Mutations in an antibody Fv modelled against ZapA

The target was ZapA, a bacterial cell division protein.

Target sequence: MMSNVTLKIGGRQYAVACADGEEEHISELGQLIDDKIASMGPAGAQNESRALLFAALLMADELHEARNNRAKAAATAPPSSGPSLAELAPALEQIAQRIENLATRVENT

The site was mostly helical, with both nonpolar and charged side chains. The binder was an antibody Fv with a heavy and a light chain.

Starting design: VH: EVQLQESGPGLVQPSQSLSITCTVSGFSSEFDQDHWVRQSPGKGLEWLGVIDVDGNTLYNAAFISRLSISKDNSKSQVFFKMNSLQTNDTAIYFCVRSHVIRQRAPYWGQGTLVTVSA VL: DVLMTQTPLSLPVSLGDQASISCRSSQTVQDSSGINLLEWYLQKPGQSPKLLIYKASNRFSGVPDRFSGSGSGTDFTLKISRVEAADLGVYYCFQSLHTPPTFGGGTKLEIK

In silico complex, binder last:
Amino acid sequence: MMSNVTLKIGGRQYAVACADGEEEHISELGQLIDDKIASMGPAGAQNESRALLFAALLMADELHEARNNRAKAAATAPPSSGPSLAELAPALEQIAQRIENLATRVENT
Amino acid sequence: EVQLQESGPGLVQPSQSLSITCTVSGFSSEFDQDHWVRQSPGKGLEWLGVIDVDGNTLYNAAFISRLSISKDNSKSQVFFKMNSLQTNDTAIYFCVRSHVIRQRAPYWGQGTLVTVSA
Amino acid sequence: DVLMTQTPLSLPVSLGDQASISCRSSQTVQDSSGINLLEWYLQKPGQSPKLLIYKASNRFSGVPDRFSGSGSGTDFTLKISRVEAADLGVYYCFQSLHTPPTFGGGTKLEIK
């Protein structure tokens, strides 16, 4: 049996079909995404695709940080090859640049 | 390396308007947001507002009736205008560039002192 | 507006001492993901503020490990395990969960 949940994300509404009993969980996930957009200030007022992409990048960055913290805590063997925060900054900048290039191409088409 | 420099009038009389230009040099991205922050003896550090790469703004409600932020991306300049200044608006005014992903530290200008006196 | 209350306002120390600075917010600064949007800055005389700690406990790149942040929700602490002359100045906490983002009133770390 299927249900519809309406998510309010970044000032926009999205209707999502889900299985019965999943409505609360899907709404909670939508609220998490909306909170991330709101936390970015004016970035949450950008066009729809860029707002969602920036929210996804922010959540991905938080996940990456959580993985690095677990790796540091688990490192009891030879020195970890895991990068310092300064070494990670270039990789994050490369990702940001690739997204800027994609957003520019989308806007120019 | 990103550098920000504020340029403002120094001295302003009460009831006049304040205009400050922030000139940004160095690399820029579509993730950049430009904030205005002031620092005064009475209120410390206060966030005033922000503008993103597309010109979208968000203002501190306490200042929204007299504050305007705009930008010219082709000149790498951000503009701050505040109307109806009073003596308690005397402060150092900073422009600050942040990135949506917060692992990068924001870049602060050196600040410009604005004194409001009769 | 979220009020950020720092204590103490002034913290005289001897070099080599441990220093501890408290920041309390009038509302939680922890988002729905469990992330504390709380930062610590140091402002030295004649300079703009510089980021030390983000997300309550993460040291920014280049910040010595004698700086540590802790806390969650509404109560946060910055500790400096061995104060050096370069650590003197005014420390600010800052929340960015709620609009407007707000700063604490500052804690001046100074020599006895």

All structures were modelled, and every verdict on binding came from computation rather than measurement. Numbering runs sequentially along each chain, not by an antibody scheme. Binder residues are marked heavy or light. Each candidate was made from the best design so far and compared with it.

1. Light R59H, in CDR-L2, was predicted to be neutral. Neither arginine nor histidine kept a steady contact with the target, which probably explains the indifference. The starting design stayed in place.

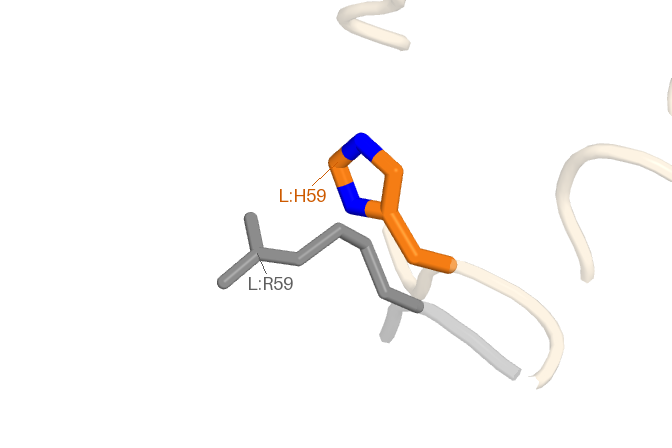
Light R59H, with no target residue near enough to draw; close-ups show the old side chain in gray, the new in orange and target residues in blue. Here and below, any dashes link polar atoms that lie close in one sampled model; some don't hold up in repeat predictions, and the text doesn't count them.

2. Heavy I101H, in CDR-H3, ranked lower and was dropped. Isoleucine had packed against target L57 and D61, whereas the histidine candidate could not be placed with confidence. A polar ring may be a poor substitute for an aliphatic side chain beside leucine.

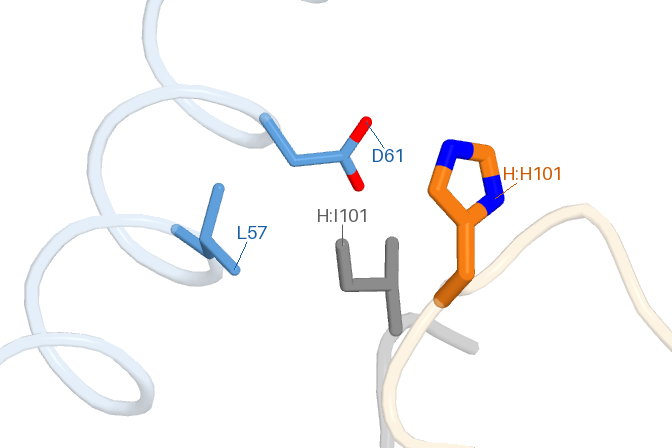
Heavy I101H with target L57 and D61.

3. Light K55T, in CDR-L2, was predicted to diminish binding. Lysine had formed a salt bridge with target E65. No reliable pose emerged with threonine, which lacks both the charge and the reach for that pairing. Lysine stayed.

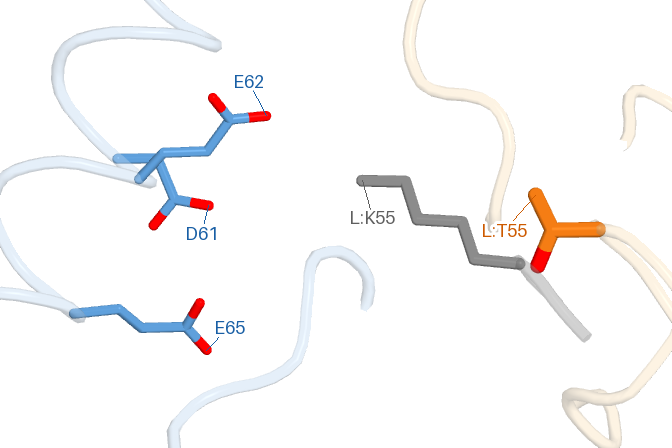
Light K55T with target D61, E62 and E65.

4. Heavy I101Q was predicted to be deleterious and was set aside. The model gave no trustworthy arrangement to compare with isoleucine's packing on target L57 and D61. Like histidine, glutamine probably brought too much polarity to this spot.

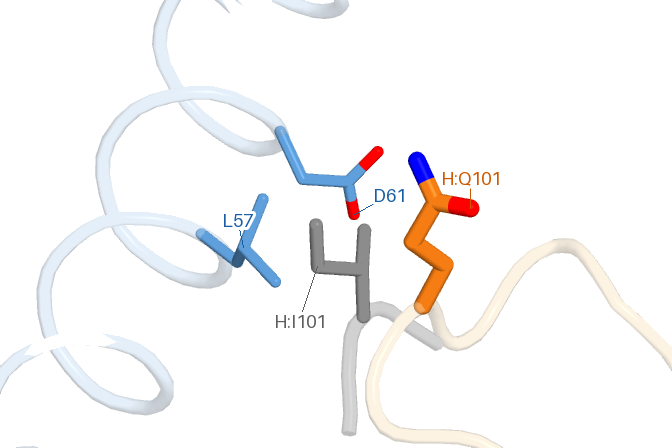
Heavy I101Q with target L57 and D61.

5. The candidate with heavy F31Y, in CDR-H1, ranked lower. Phenylalanine had rested against target F54 and L57, and with tyrosine the placement became uncertain. The added hydroxyl may have been hard to accommodate on that nonpolar surface, and phenylalanine was retained.

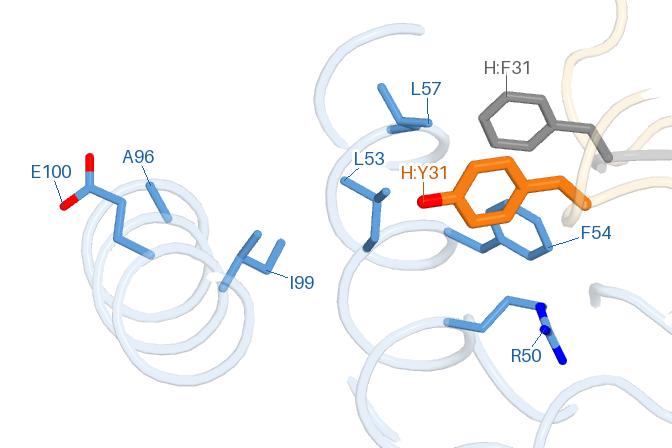
Heavy F31Y with target residues including R50, L53, F54 and L57.

6. Heavy S29R in CDR-H1 and heavy D54E in CDR-H2 were together predicted to be neutral. Heavy position 29 had no steady target contact before or after. Heavy D54 had only grazed target Q46 and R50, while the longer glutamate packed against R50 and formed a salt bridge with it. Heavy L58 also gained packing on target G41. The contacts did not explain the lack of a net gain, and neither mutation was kept.

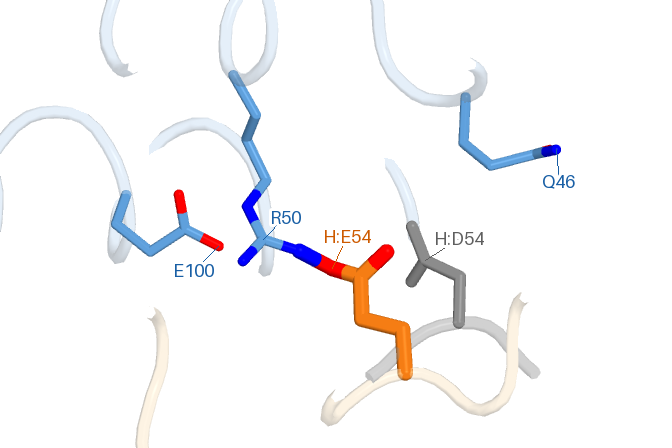
Heavy D54E with target Q46, R50 and E100.

7. Heavy V50L, in CDR-H2, was predicted to diminish binding and was discarded. Valine had packed on target P42, but leucine yielded no dependable pose. Both are nonpolar, so leucine's greater length or different branching was the likelier cause.

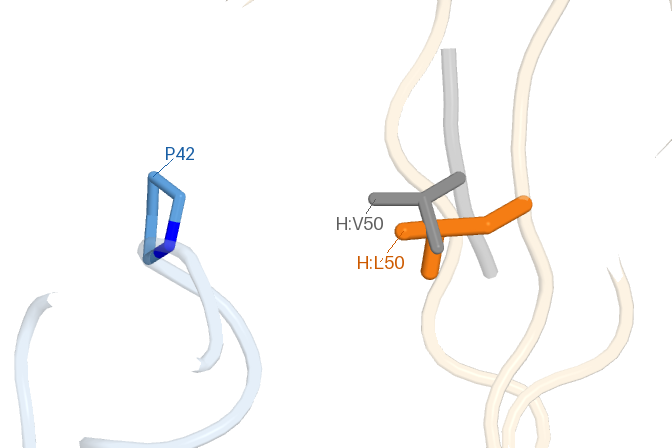
Heavy V50L with target P42.

8. Light L37R, in CDR-L1, was predicted to be beneficial. Leucine had merely brushed target S39, whereas arginine reached target E62 and formed a salt bridge. It also came near the like charge of target K36, but the attraction apparently outweighed that cost. This candidate became the best design so far.

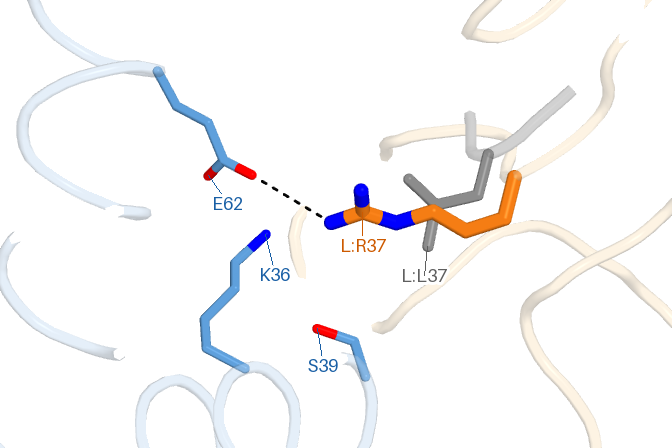
Light L37R with target K36, S39 and E62.

9. With heavy E30Y, in CDR-H1, the design ranked lower, so glutamate stayed. It had formed a salt bridge with target R50, and the tyrosine candidate had no well-supported pose. A bulky, uncharged ring presumably could not replace the charge pairing.

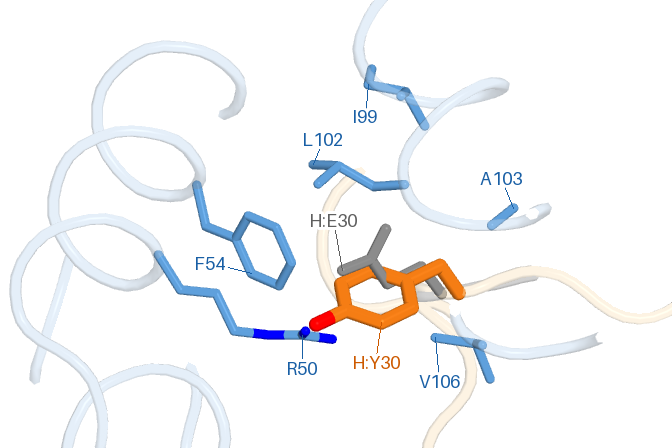
Heavy E30Y, laid onto the earlier design's pose, with target residues including R50 and F54.

10. Light D31N, in CDR-L1, was predicted to be strongly deleterious and was rejected. Aspartate had made a salt bridge with target K36, while asparagine left the binding geometry unresolved. The two are nearly the same size, which pointed to the negative charge as the feature that mattered.

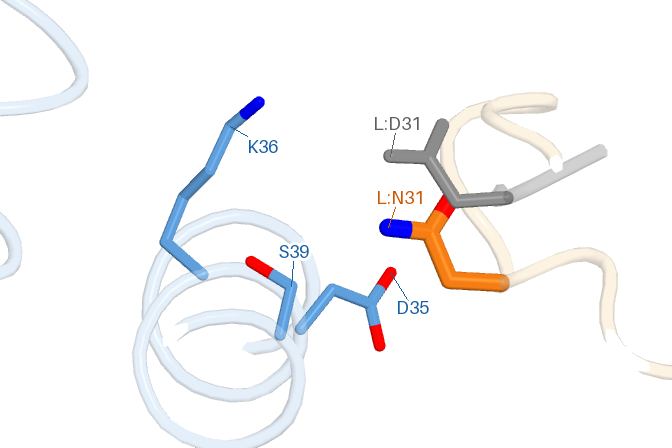
Light D31N with target D35, K36 and S39.

11. Heavy F31G ranked lower and was not kept. Where phenylalanine had packed on target F54 and L57, glycine scarcely reached F54, and heavy Q33 also lost its packing on target P42. Taken with the tyrosine result, this suggested a need for a large, wholly nonpolar side chain.

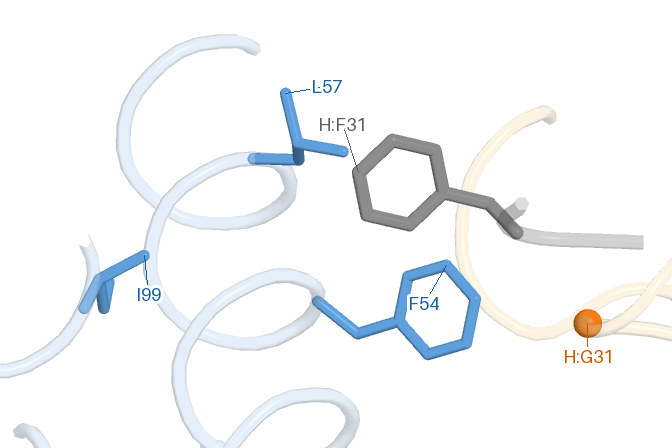
Heavy F31G with target F54, L57 and I99.

12. Heavy D52S in CDR-H2, combined with heavy I101L, was predicted to boost binding greatly. Serine packed on target P42, as aspartate had. Isoleucine had by then been packing on target F54, L57 and L58, and leucine kept L57 and L58. Heavy N56 took up packing on target P42 as heavy L58 lost it, heavy V100 gained target A43, and heavy Q103 gained a hydrogen bond to the backbone of target S39. This candidate alone could not apportion the credit, and both mutations were carried forward.

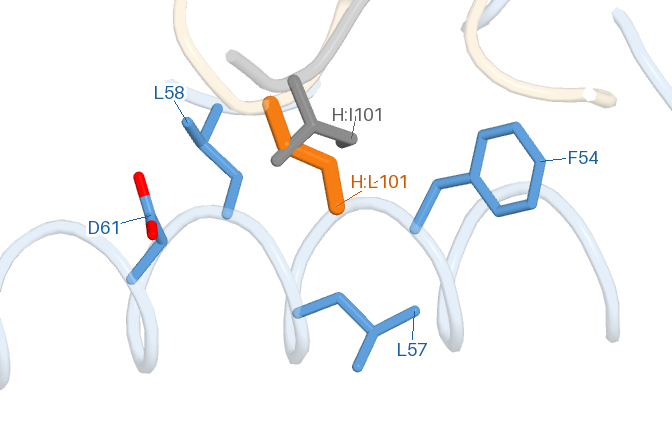
Heavy I101L with target F54, L57, L58 and D61.

13. Heavy L101N ranked far lower and was dropped. Leucine's packing on target L57 and L58 gave way to faint contact with target L58 and D61. Asparagine is similar to leucine in shape but polar, so the result again suggested a need for hydrophobic packing.

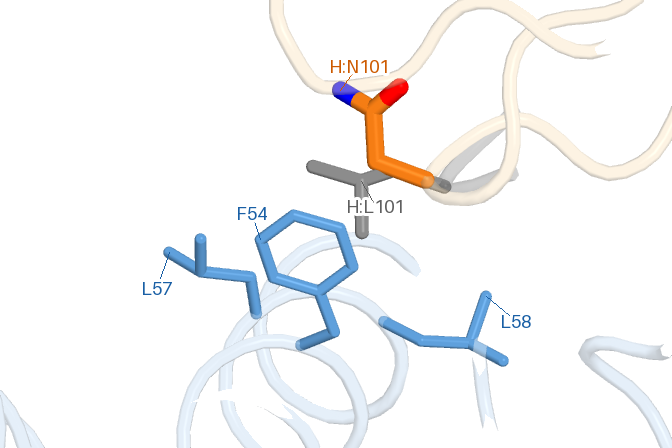
Heavy L101N with target F54, L57 and L58.

14. Heavy N56T, in CDR-H2, was predicted to be deleterious, and asparagine was retained. Both side chains packed on target P42, so the local contacts did not account for the drop. Heavy Q103 lost its hydrogen bond to the backbone of target S39, perhaps through a small shift in the pose.

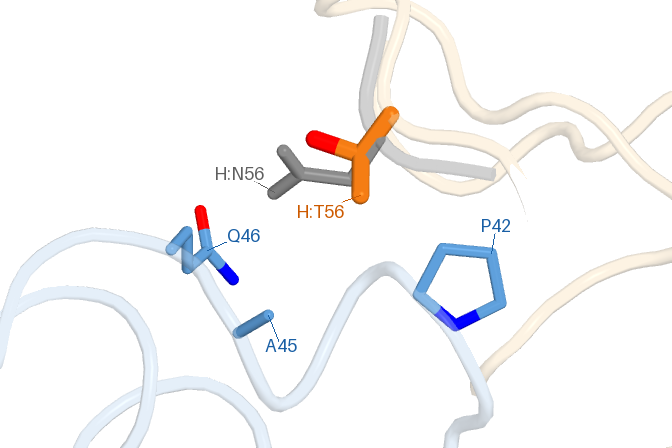
Heavy N56T with target P42, A45 and Q46.

15. Heavy L101I, a return to the original residue, ranked higher and gave the new best design so far. Isoleucine added target F54 and D61 to leucine's contacts with L57 and L58, suggesting that its branching fitted better. Heavy V100 gained packing on target F54, and heavy Q33 a hydrogen bond to the backbone of target A43. This design differed from candidate 8 only by heavy D52S, so the large gain in candidate 12 could now be traced to serine. Removing a charge beside the nonpolar target P42 may have let the loops settle more closely.

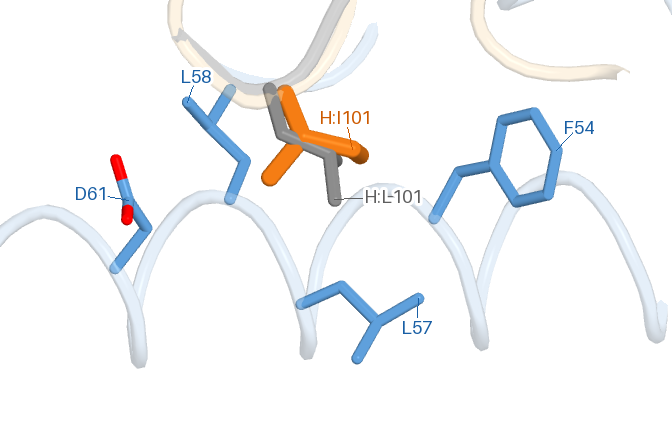
Heavy L101I with target F54, L57, L58 and D61.

16. Light Y54P, in the framework, was predicted to diminish binding sharply and was discarded. Tyrosine had packed on target E65 and hydrogen-bonded to it, while proline made no steady contact. Heavy R102 lost its salt bridge with target D61, heavy V100 its packing on target F54, and heavy Q33 its bond to the target A43 backbone. Proline may have disturbed the binder's backbone as well as removing the ring.

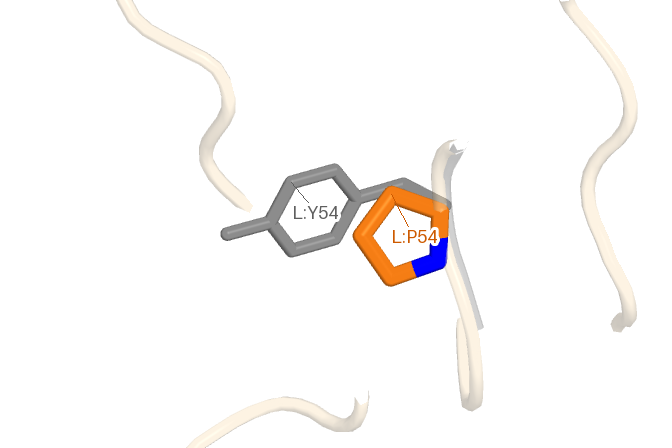
Light Y54P, with the old binder laid onto the new pose and no target residue near enough to draw.

17. Heavy Q103G, in CDR-H3, ranked far lower and was not adopted. Glutamine had hydrogen-bonded to both the side chain and backbone of target S39 and packed on target L58; glycine held none of this. Heavy V100 and I101 lost target F54, and heavy Q33 lost its bond to target A43. Light R37 regained its salt bridge with target E62, along with its proximity to target K36, without making up the loss. Glutamine probably helped hold the whole loop in position.

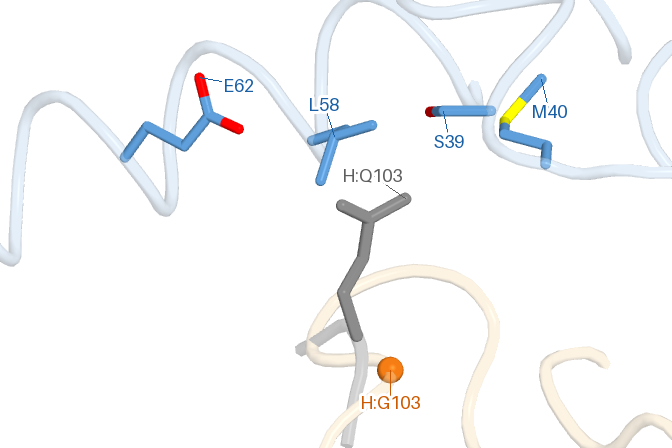
Heavy Q103G with target S39, M40, L58 and E62.

The best design overall was candidate 15, carrying heavy D52S and light L37R. It ranked far higher than the starting design, and its predicted interface was confident.

Final design: VH: EVQLQESGPGLVQPSQSLSITCTVSGFSSEFDQDHWVRQSPGKGLEWLGVISVDGNTLYNAAFISRLSISKDNSKSQVFFKMNSLQTNDTAIYFCVRSHVIRQRAPYWGQGTLVTVSA VL: DVLMTQTPLSLPVSLGDQASISCRSSQTVQDSSGINRLEWYLQKPGQSPKLLIYKASNRFSGVPDRFSGSGSGTDFTLKISRVEAADLGVYYCFQSLHTPPTFGGGTKLEIK

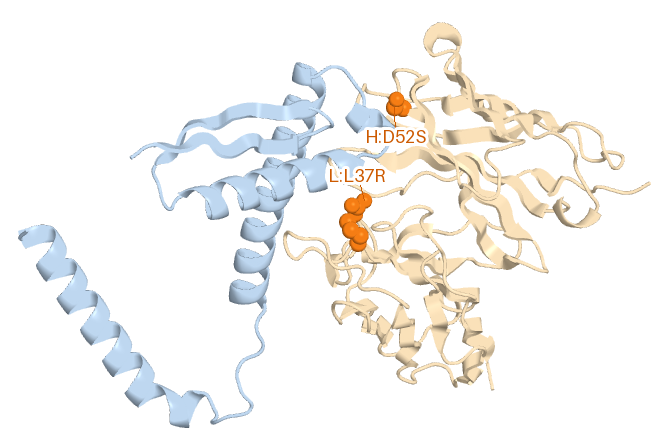
The final complex, with the target in pale blue, the binder in pale orange and side chains that differ from the start as orange spheres.

The predictions favored a nonpolar core on target F54, L57 and L58, supplied by heavy F31 and I101, with heavy V100 alongside. Isoleucine did better than leucine at heavy 101, and every polar replacement fared worse. Around target P42 they favored compact, uncharged side chains: heavy V50, S52 and N56. Heavy Q103 supplied the length and hydrogen bonding to engage target S39.

Around that core, the predictions favored complementary charges: heavy E30 for target R50, light D31 for target K36, and light K55 for target E65, which also took a hydrogen bond from light Y54. Arginine was preferred to leucine at light 37, although its salt bridge with target E62 did not persist in the final model. The changes to avoid were neutralizing the heavy 30, light 31 or light 55 charges, adding polarity to the core, enlarging heavy V50, and putting glycine or proline in place of a contacting side chain.